# Minibinder substitutions against Spiroplasma CutC

The target was the copper homeostasis protein CutC from Spiroplasma.

Target sequence: MFIEIIATNYHDCQIIAQAGNISRIELCADLNRGGLTPPYDVIKESAAGIKIPIRVIVRHRDTDFYCPDDEYQQIKKDIAYIKTTKAEGIVVGILTPDYQIDLVRMQELVTLAYPLAVTFHRAFDLIPDKIAAVQQLAQLEVKTILT

Starting binder: MSDIELLPTVRLRSDGGRAVVVRFRVVLPEDGEEYLPLRELRREFRRRVREAWRAVSDASSSDEALERAIEIAKEFAEEFDELLREARRRARRR

Folding the sequences together gives this model.
Amino acid sequence: MFIEIIATNYHDCQIIAQAGNISRIELCADLNRGGLTPPYDVIKESAAGIKIPIRVIVRHRDTDFYCPDDEYQQIKKDIAYIKTTKAEGIVVGILTPDYQIDLVRMQELVTLAYPLAVTFHRAFDLIPDKIAAVQQLAQLEVKTILT
Amino acid sequence: MSDIELLPTVRLRSDGGRAVVVRFRVVLPEDGEEYLPLRELRREFRRRVREAWRAVSDASSSDEALERAIEIAKEFAEEFDELLREARRRARRR
């Protein structure tokens, strides 16, 4: 039995962890916008205080999954910060403008995040060839996919 | 060959209450050969979750809504596993 639940603050993380039999938390801010990168102090506090695994979303806008260079640099900074915490992993996804996985950038992010686990977020739903996408993500060592 | 976790997303919301987002797990081989008809599986599961949520959705606080959603998610985790096994059995016969 596997259950992952989204939390947006430390208090909710505590409720989820205390309930027992929950496998993992995804931590985000702005759930009404699909989930954005949480404040760093929330990441640090939750990762340190919660005994079940936490994966942190790294996503800066809710409009599309194409990523301008300045936003991409911010993603890299967020990953570097998350690596200093006790979080298990990150949740991220970058597409090209034609709805393919941005393999070059995804490979760079996976390398940067090591040894954090990497989840590919619901940008996956926009990709036309789901089977090819699974194969591509597996080759990148991205073993968790949201849909 | 290592396995891939595909996590379908389910949103639980009562009228006027908070949203709680829950995910379950489908394990796939990395070559995608056993990719299931997820559209049909998601539709059946979502319908079942909505019916159960509607029946118990009178939480008096944000904390209570989360606690109830967690208990619903635990109840449906075993039902999700059964639905997945049934879907895989149907896919293999075709």
């Amino acid at each position: 039995m596997f259950i992952e639940i989204i939390a947006t603050n430390y208090h909710d993380c505590q409720i989820i962890a205390q309930a027992g039999n929950i496998s993992r938390i995804e931590l985000c801010a702005d759930l009404n916008r699909g989930g954005l990168t949480p404040p760093y102090d929330v990441i640090k506090e939750s990762a340190a205080g919660i005994k079940i695994p936490i994966r942190v979303i790294v996503r800066h806008r809710d409009t599309d999954f194409y990523c301008p260079d300045d936003e991409y640099q911010q993603i890299k900074k967020d990953i570097a910060y998350i690596k200093t915490t006790k979080a298990e992993g990150i949740v991220v996804g970058i597409l090209t403008p034609d709805y393919q996985i941005d393999l070059v950038r995804m490979q760079e992010l996976v390398t940067l995040a090591y040894p954090l686990a990497v989840t590919f977020h619901r940008a996956f739903d926009l990709i036309p060839d789901k089977i090819a996408a699974v194969q591509q993500l597996a080759q990148l060592e991205v073993k968790t996919i949201l849909t | 060959m290592s396995d891939i976790e595909l996590l379908p997303t389910v949103r639980l919301r009562s009228d006027g209450g908070r949203a709680v987002v829950v995910r379950f797990r489908v394990v796939l081989p990395e070559d995608g050969e056993e990719y299931l008809p997820l559209r049909e599986l998601r539709r059946e599961f979502r319908r079942r979750v909505r019916e159960a949520w509607r029946a118990v959705s009178d939480a008096s606080s944000s904390d209570e809504a989360l606690e109830r959603a967690i208990e619903i998610a635990k109840e449906f985790a075993e039902e999700f596993d059964e639905l997945l096994r049934e879907a895989r059995r149907r896919a293999r016969r075709r």

All structures and effects were computed rather than measured, with each effect based on how a prediction rated the interface.

## Round 1: Glu5Leu/Glu30Gly/Ile70Glu/Asp81Gln

Glu5Leu/Glu30Gly/Ile70Glu/Asp81Gln was strongly disfavored by the calculation against the starting binder, the first parent. No reliable complex emerged. In the first strand, Glu5 had formed a salt bridge with target Arg24, while helical Ile70 had rested on target Ile5, Ile16, Ala19 and Ile22. Losing that bridge and charging a hydrophobic patch were plausible causes, though neither was tested alone.

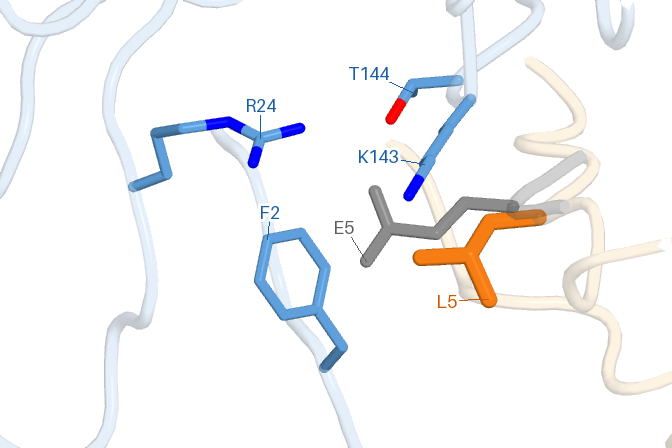
Glu5Leu with target Phe2, Arg24, Lys143 and Thr144, showing the old side chain in gray, the new in orange and target residues in blue. The close-ups each come from a single predicted structure, whose polar contacts are dashed; some don't hold up in repeat predictions, and the text doesn't count them.

## Round 2: Val22Asn/Phe24Ile/Arg25Val/Asp63Ser

Val22Asn/Phe24Ile/Arg25Val/Asp63Ser was expected to be a much weaker binder than the parent. In the second strand, Asn22 put a polar group against target Ile5, and Ile24 contacted target Met1 where Phe24 had met Ile3. In the second helix, Ser63 lost the hydrogen bond to target His11. Any of these could have contributed.

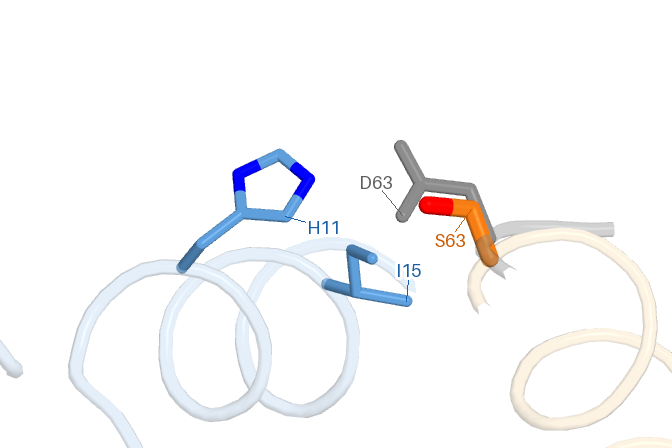
Asp63Ser with target His11 and Ile15.

## Round 3: Ala73Leu

Ala73Leu was predicted to be harmful. Ala73, in the second helix, had fitted against target Ile3, whereas the larger leucine only grazed it. The site probably lacked room for a bigger side chain.

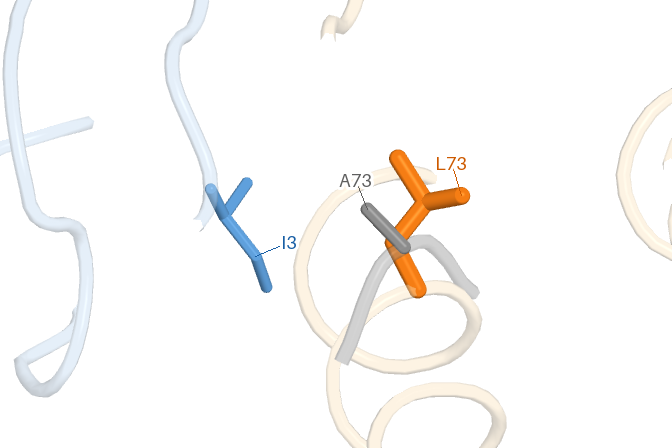
Ala73Leu with target Ile3.

## Round 4: Ile4Val/Arg25Gln/Leu66Ser/Lys74Ser

The calculation heavily disfavored Ile4Val/Arg25Gln/Leu66Ser/Lys74Ser and could not place the binder with confidence. Ile4 had nestled among target Val134, Ala138, Lys143 and Ile145. Leu66 had covered target Asp12, Ile15 and Ile16, and Lys74 had hydrogen-bonded to the backbone of target Ala19 and Gly20. Shortening them together probably removed support on both sides of the interface.

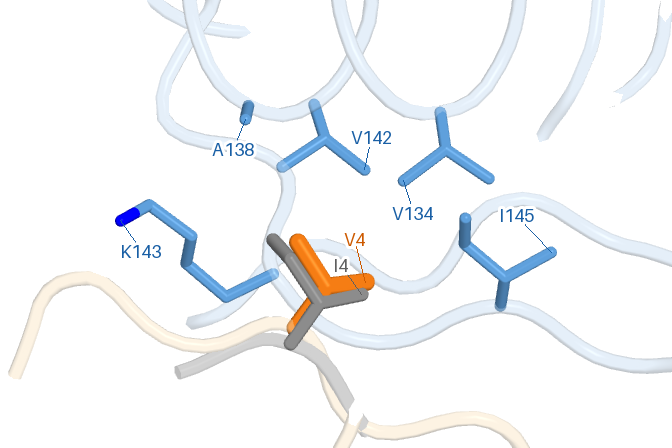
Ile4Val with target Val134, Ala138, Val142, Lys143 and Ile145.

## Round 5: Thr9Ser

Thr9Ser was predicted to be helpful, and it became the parent. This first-strand residue kept its hydrogen bonds to target Thr147 but no longer leaned on target Arg122. Binder Arg23 gained packing against target Glu4. The hydroxyl appeared sufficient without threonine's methyl group, although the contacts did not clearly explain the gain.

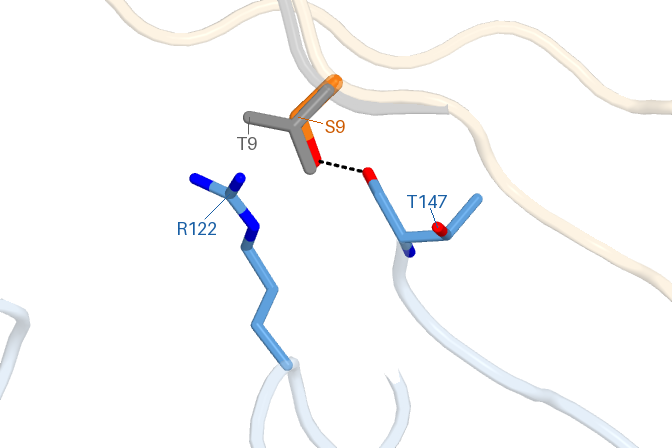
Thr9Ser with target Arg122 and Thr147.

## Round 6: Tyr35Phe

Tyr35Phe was disfavored by the calculation. From the first helix, Tyr35 had lain against target Phe124 and Lys130. Phenylalanine made no lasting contact, and neighboring Leu36 lost target Ile131. The hydroxyl may have helped seat the ring at this partly polar site.

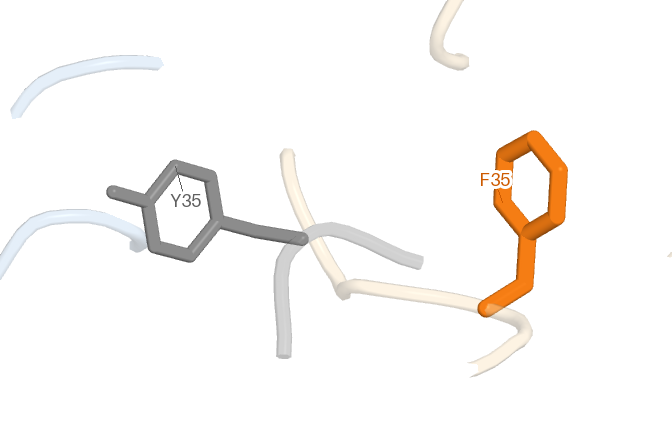
Tyr35Phe, with the old binder laid onto the new pose and no target residue near enough to draw.

## Round 7: Arg39Glu

With Arg39Glu, the design was expected to be a weaker binder. Neither side chain consistently reached the target, but nearby Tyr35 and Leu36 lost target Phe124 and Ile131, respectively. The charge reversal may have acted indirectly by shifting the first helix.

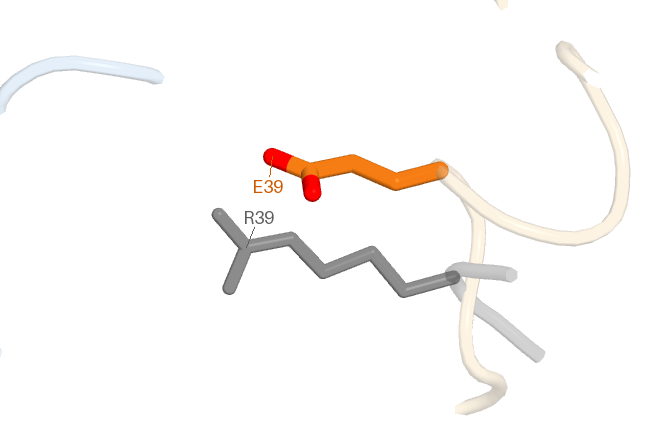
Arg39Glu, with the old binder laid onto the new pose and no target residue near enough to draw.

## Round 8: Leu7Met/Ala19Leu/Leu28Phe/Glu78Arg

Leu7Met/Ala19Leu/Leu28Phe/Glu78Arg was favored by the calculation and joined Ser9 in the new parent. Met7 preserved the strand pairing and the packing on target Phe2 and Leu146, while trading target Thr144 for Glu4. In the second strand, Leu19 settled against target Leu31, which alanine had only brushed, and Phe28 newly reached target Val134. Arg78 stayed peripheral, and binder Arg13 gained a hydrogen bond to target Asn32. Fuller hydrophobic coverage was a likely reason, but no single substitution could be credited.

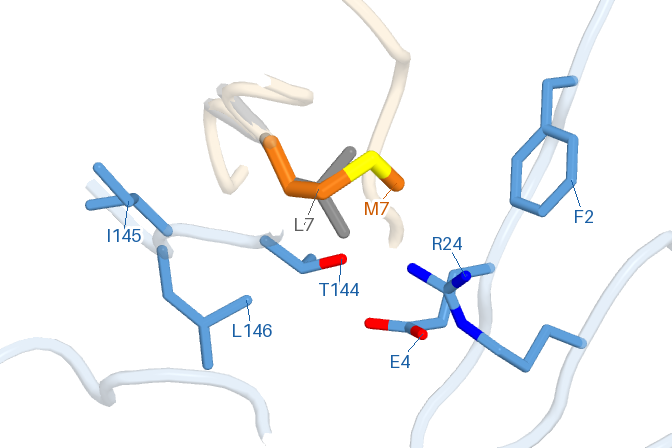
Leu7Met with target Phe2, Glu4, Arg24, Thr144, Ile145 and Leu146.

## Round 9: Glu30His/Asp63Gln/Lys74Ser/Asp81Met

Glu30His/Asp63Gln/Lys74Ser/Asp81Met was predicted to be harmful relative to the new parent. His30 still met target Ala138, Gln63 kept the hydrogen bond to target His11, and Met81 remained marginal. Ser74 bonded to target Asn21 but gave up lysine's backbone hydrogen bonds and its packing on target Ala19 and Ile22. The shorter reach was a plausible cause.

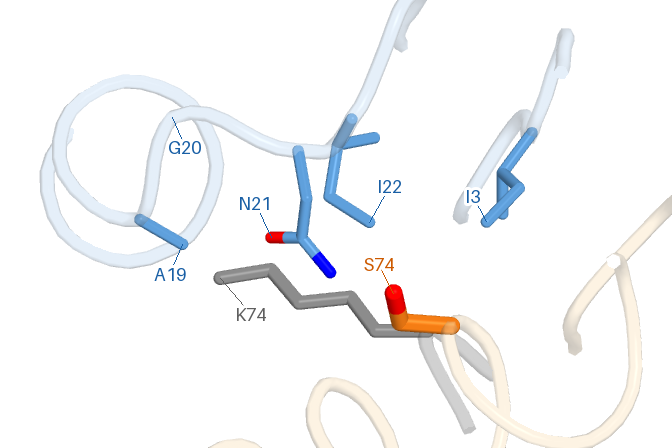
Lys74Ser with target Ile3, Ala19, Gly20, Asn21 and Ile22.

## Round 10: Met7Leu/Val10Pro/Leu19Ile/Arg23Gln

A much weaker binder was expected from Met7Leu/Val10Pro/Leu19Ile/Arg23Gln. Leu7 regained its earlier contacts, and Ile19 retained target Leu31. In the second strand, Gln23 replaced the salt bridges to target Glu4 and Glu26 with neutral hydrogen bonds, probably a poorer match for these acids. Pro10, which lacks a backbone NH, may also have distorted the first strand, since adjacent Ser9 lost a hydrogen bond to target Thr147.

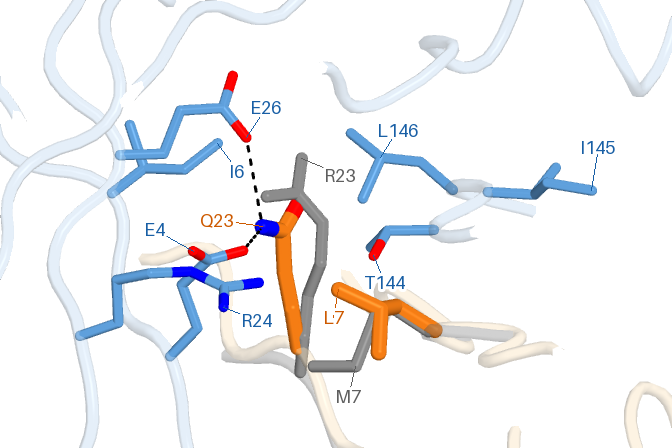
Met7Leu and Arg23Gln with target Glu4, Ile6, Arg24, Glu26, Thr144, Ile145 and Leu146.

## Round 11: Ile4Asn/Arg13His/Glu30Trp/Leu66Ile

Ile4Asn/Arg13His/Glu30Trp/Leu66Ile was predicted to be very harmful. Polar Asn4 kept only target Val134 from the largely hydrophobic pocket that isoleucine had filled. His13 lost the bond to target Asn32, Trp30 met target Val134 instead of Ala138, and Ile66 no longer reached target Ile16. Poorer packing at positions 4 and 66 probably contributed.

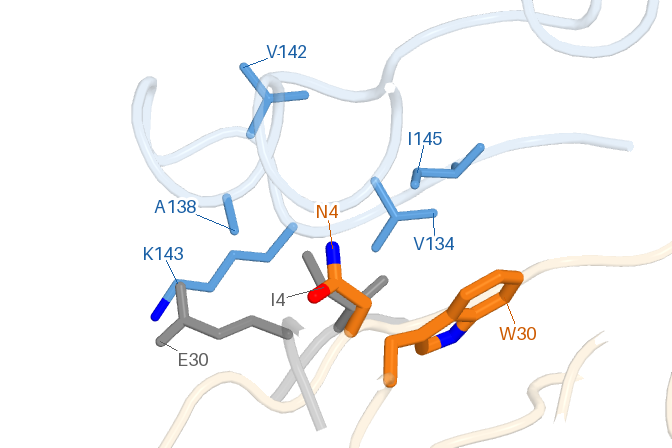
Ile4Asn and Glu30Trp with target Val134, Ala138, Val142, Lys143 and Ile145.

## Round 12: Gly32Arg

The calculation disfavored Gly32Arg. Like glycine, arginine at this loop position only skimmed target Ile131. Meanwhile, binder Asp31 lost its backbone hydrogen bond to target Gln135, and Leu36 came off target Ile131. The loop may have relied on glycine's conformational freedom.

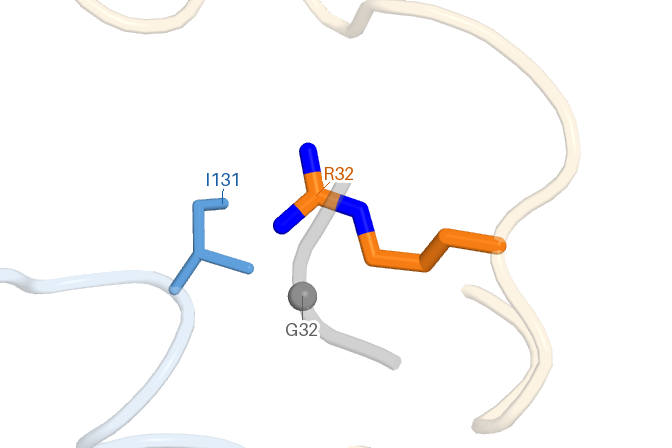
Gly32Arg with target Ile131, the old binder laid onto the new pose.

## Round 13: Glu5Asp/Ser9Ala/Leu19Gln/Arg23Tyr

Glu5Asp/Ser9Ala/Leu19Gln/Arg23Tyr was expected to be a far weaker binder. The shorter Asp5 lost the salt bridge to target Arg24, and Ala9 lacked the hydroxyl that had bonded to target Thr147. Tyr23 kept its packing but not the salt bridges to target Glu4 and Glu26. Gln19 added a hydrogen bond to target Asn32 as Arg13 lost its own. Strand pairing survived, suggesting that backbone bonds needed side-chain support.

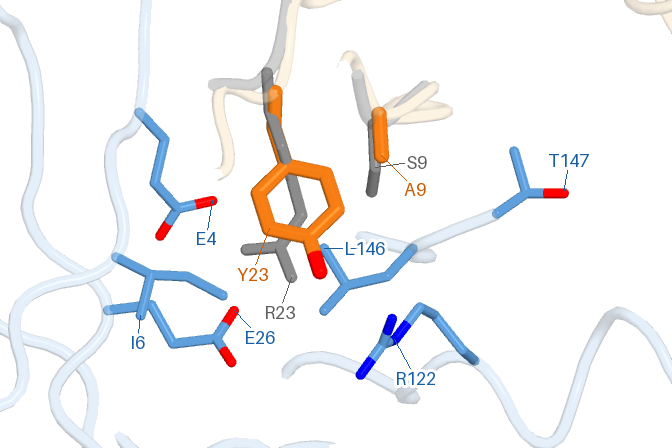
Arg23Tyr and Ser9Ala with target Glu4, Ile6, Glu26, Arg122, Leu146 and Thr147.

## Round 14: Tyr35Arg/Asp63Ser/Leu66Ala/Lys74Ile

Tyr35Arg/Asp63Ser/Leu66Ala/Lys74Ile was strongly disfavored by the calculation. Arg35 and Ala66 had no persistent target contacts, Ser63 lost the bond to target His11, and Ile74 retained only packing on target Ile22. Both helices lost contacts, so the cost could not be assigned to one position.

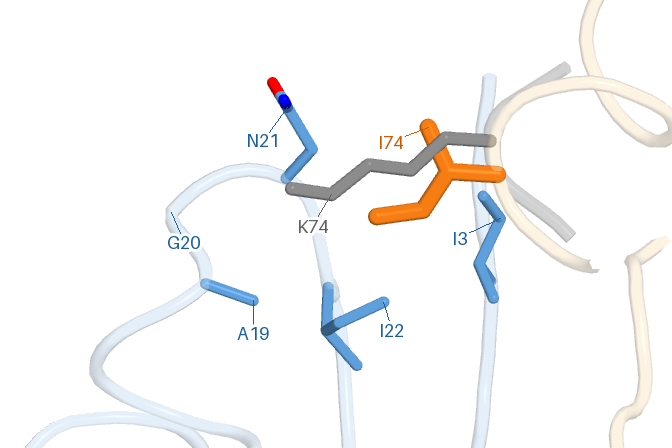
Lys74Ile with target Ile3, Ala19, Gly20, Asn21 and Ile22.

## Round 15: Lys74Leu

Lys74Leu was predicted to be very harmful. Leucine lay against target Asn21 and Ile22 but could not hydrogen-bond to the backbone of target Ala19 and Gly20. Those carbonyls, at the end of a target helix, probably suited lysine's long reach and positive tip. This agreed with the serine and isoleucine variants, which had also lacked those bonds.

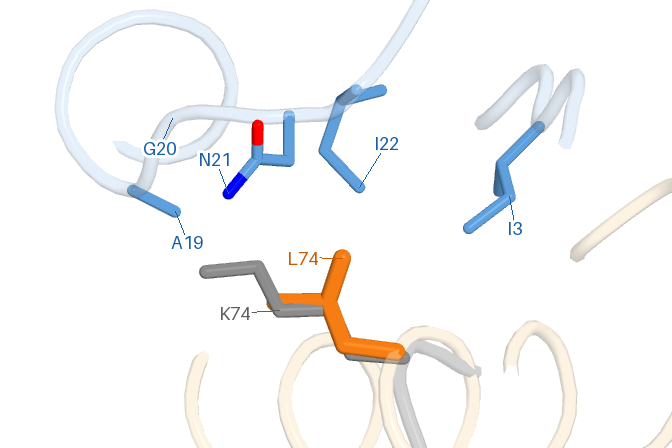
Lys74Leu with target Ile3, Ala19, Gly20, Asn21 and Ile22.

## Final design

The best design came from round 8 and carried Leu7Met/Thr9Ser/Ala19Leu/Leu28Phe/Glu78Arg. Its interface was confidently predicted, and it was expected to be a stronger binder than the starting design.

Final binder: MSDIELMPSVRLRSDGGRLVVVRFRVVFPEDGEEYLPLRELRREFRRRVREAWRAVSDASSSDEALERAIEIAKEFAREFDELLREARRRARRR

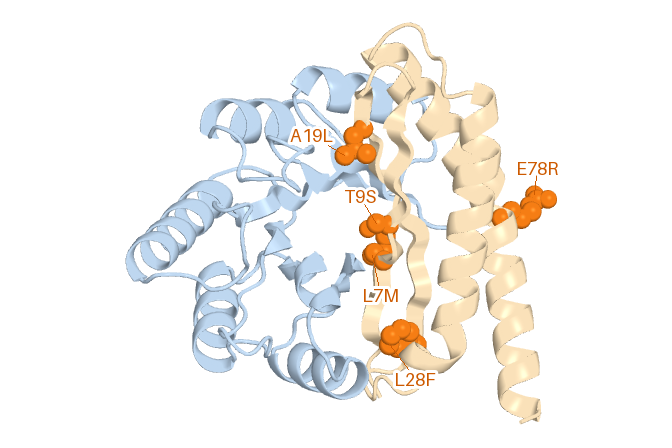
The final complex, with the target pale blue, the binder pale orange and the side chains that differ from the start as orange spheres.

## What the predictions favored against CutC

The favored designs paired binder positions 5, 7 and 9 with the target's Lys143–Thr147 segment, and positions 21 and 23 with target Ile6 and Glu4. Along these strands, the predictions favored Glu5 facing target Arg24, Arg23 facing target Glu4 and Glu26, and a small hydroxyl side chain at position 9.

Hydrophobic support came from binder Ile4, Met7, Leu19, Phe28, Leu66 and Ile70. Evidence for these residues, and for the salt bridges, came from combined substitutions.

Single substitutions gave clearer preferences: serine over threonine at 9, glycine over arginine at 32, tyrosine over phenylalanine at 35, arginine over glutamate at 39, alanine over leucine at 73 and, by a wide margin, lysine over leucine at 74. The predictions argued against breaking the charge pairs, shrinking the hydrophobic anchors or making them polar, crowding target Ile3, and removing lysine's bonds to the target backbone.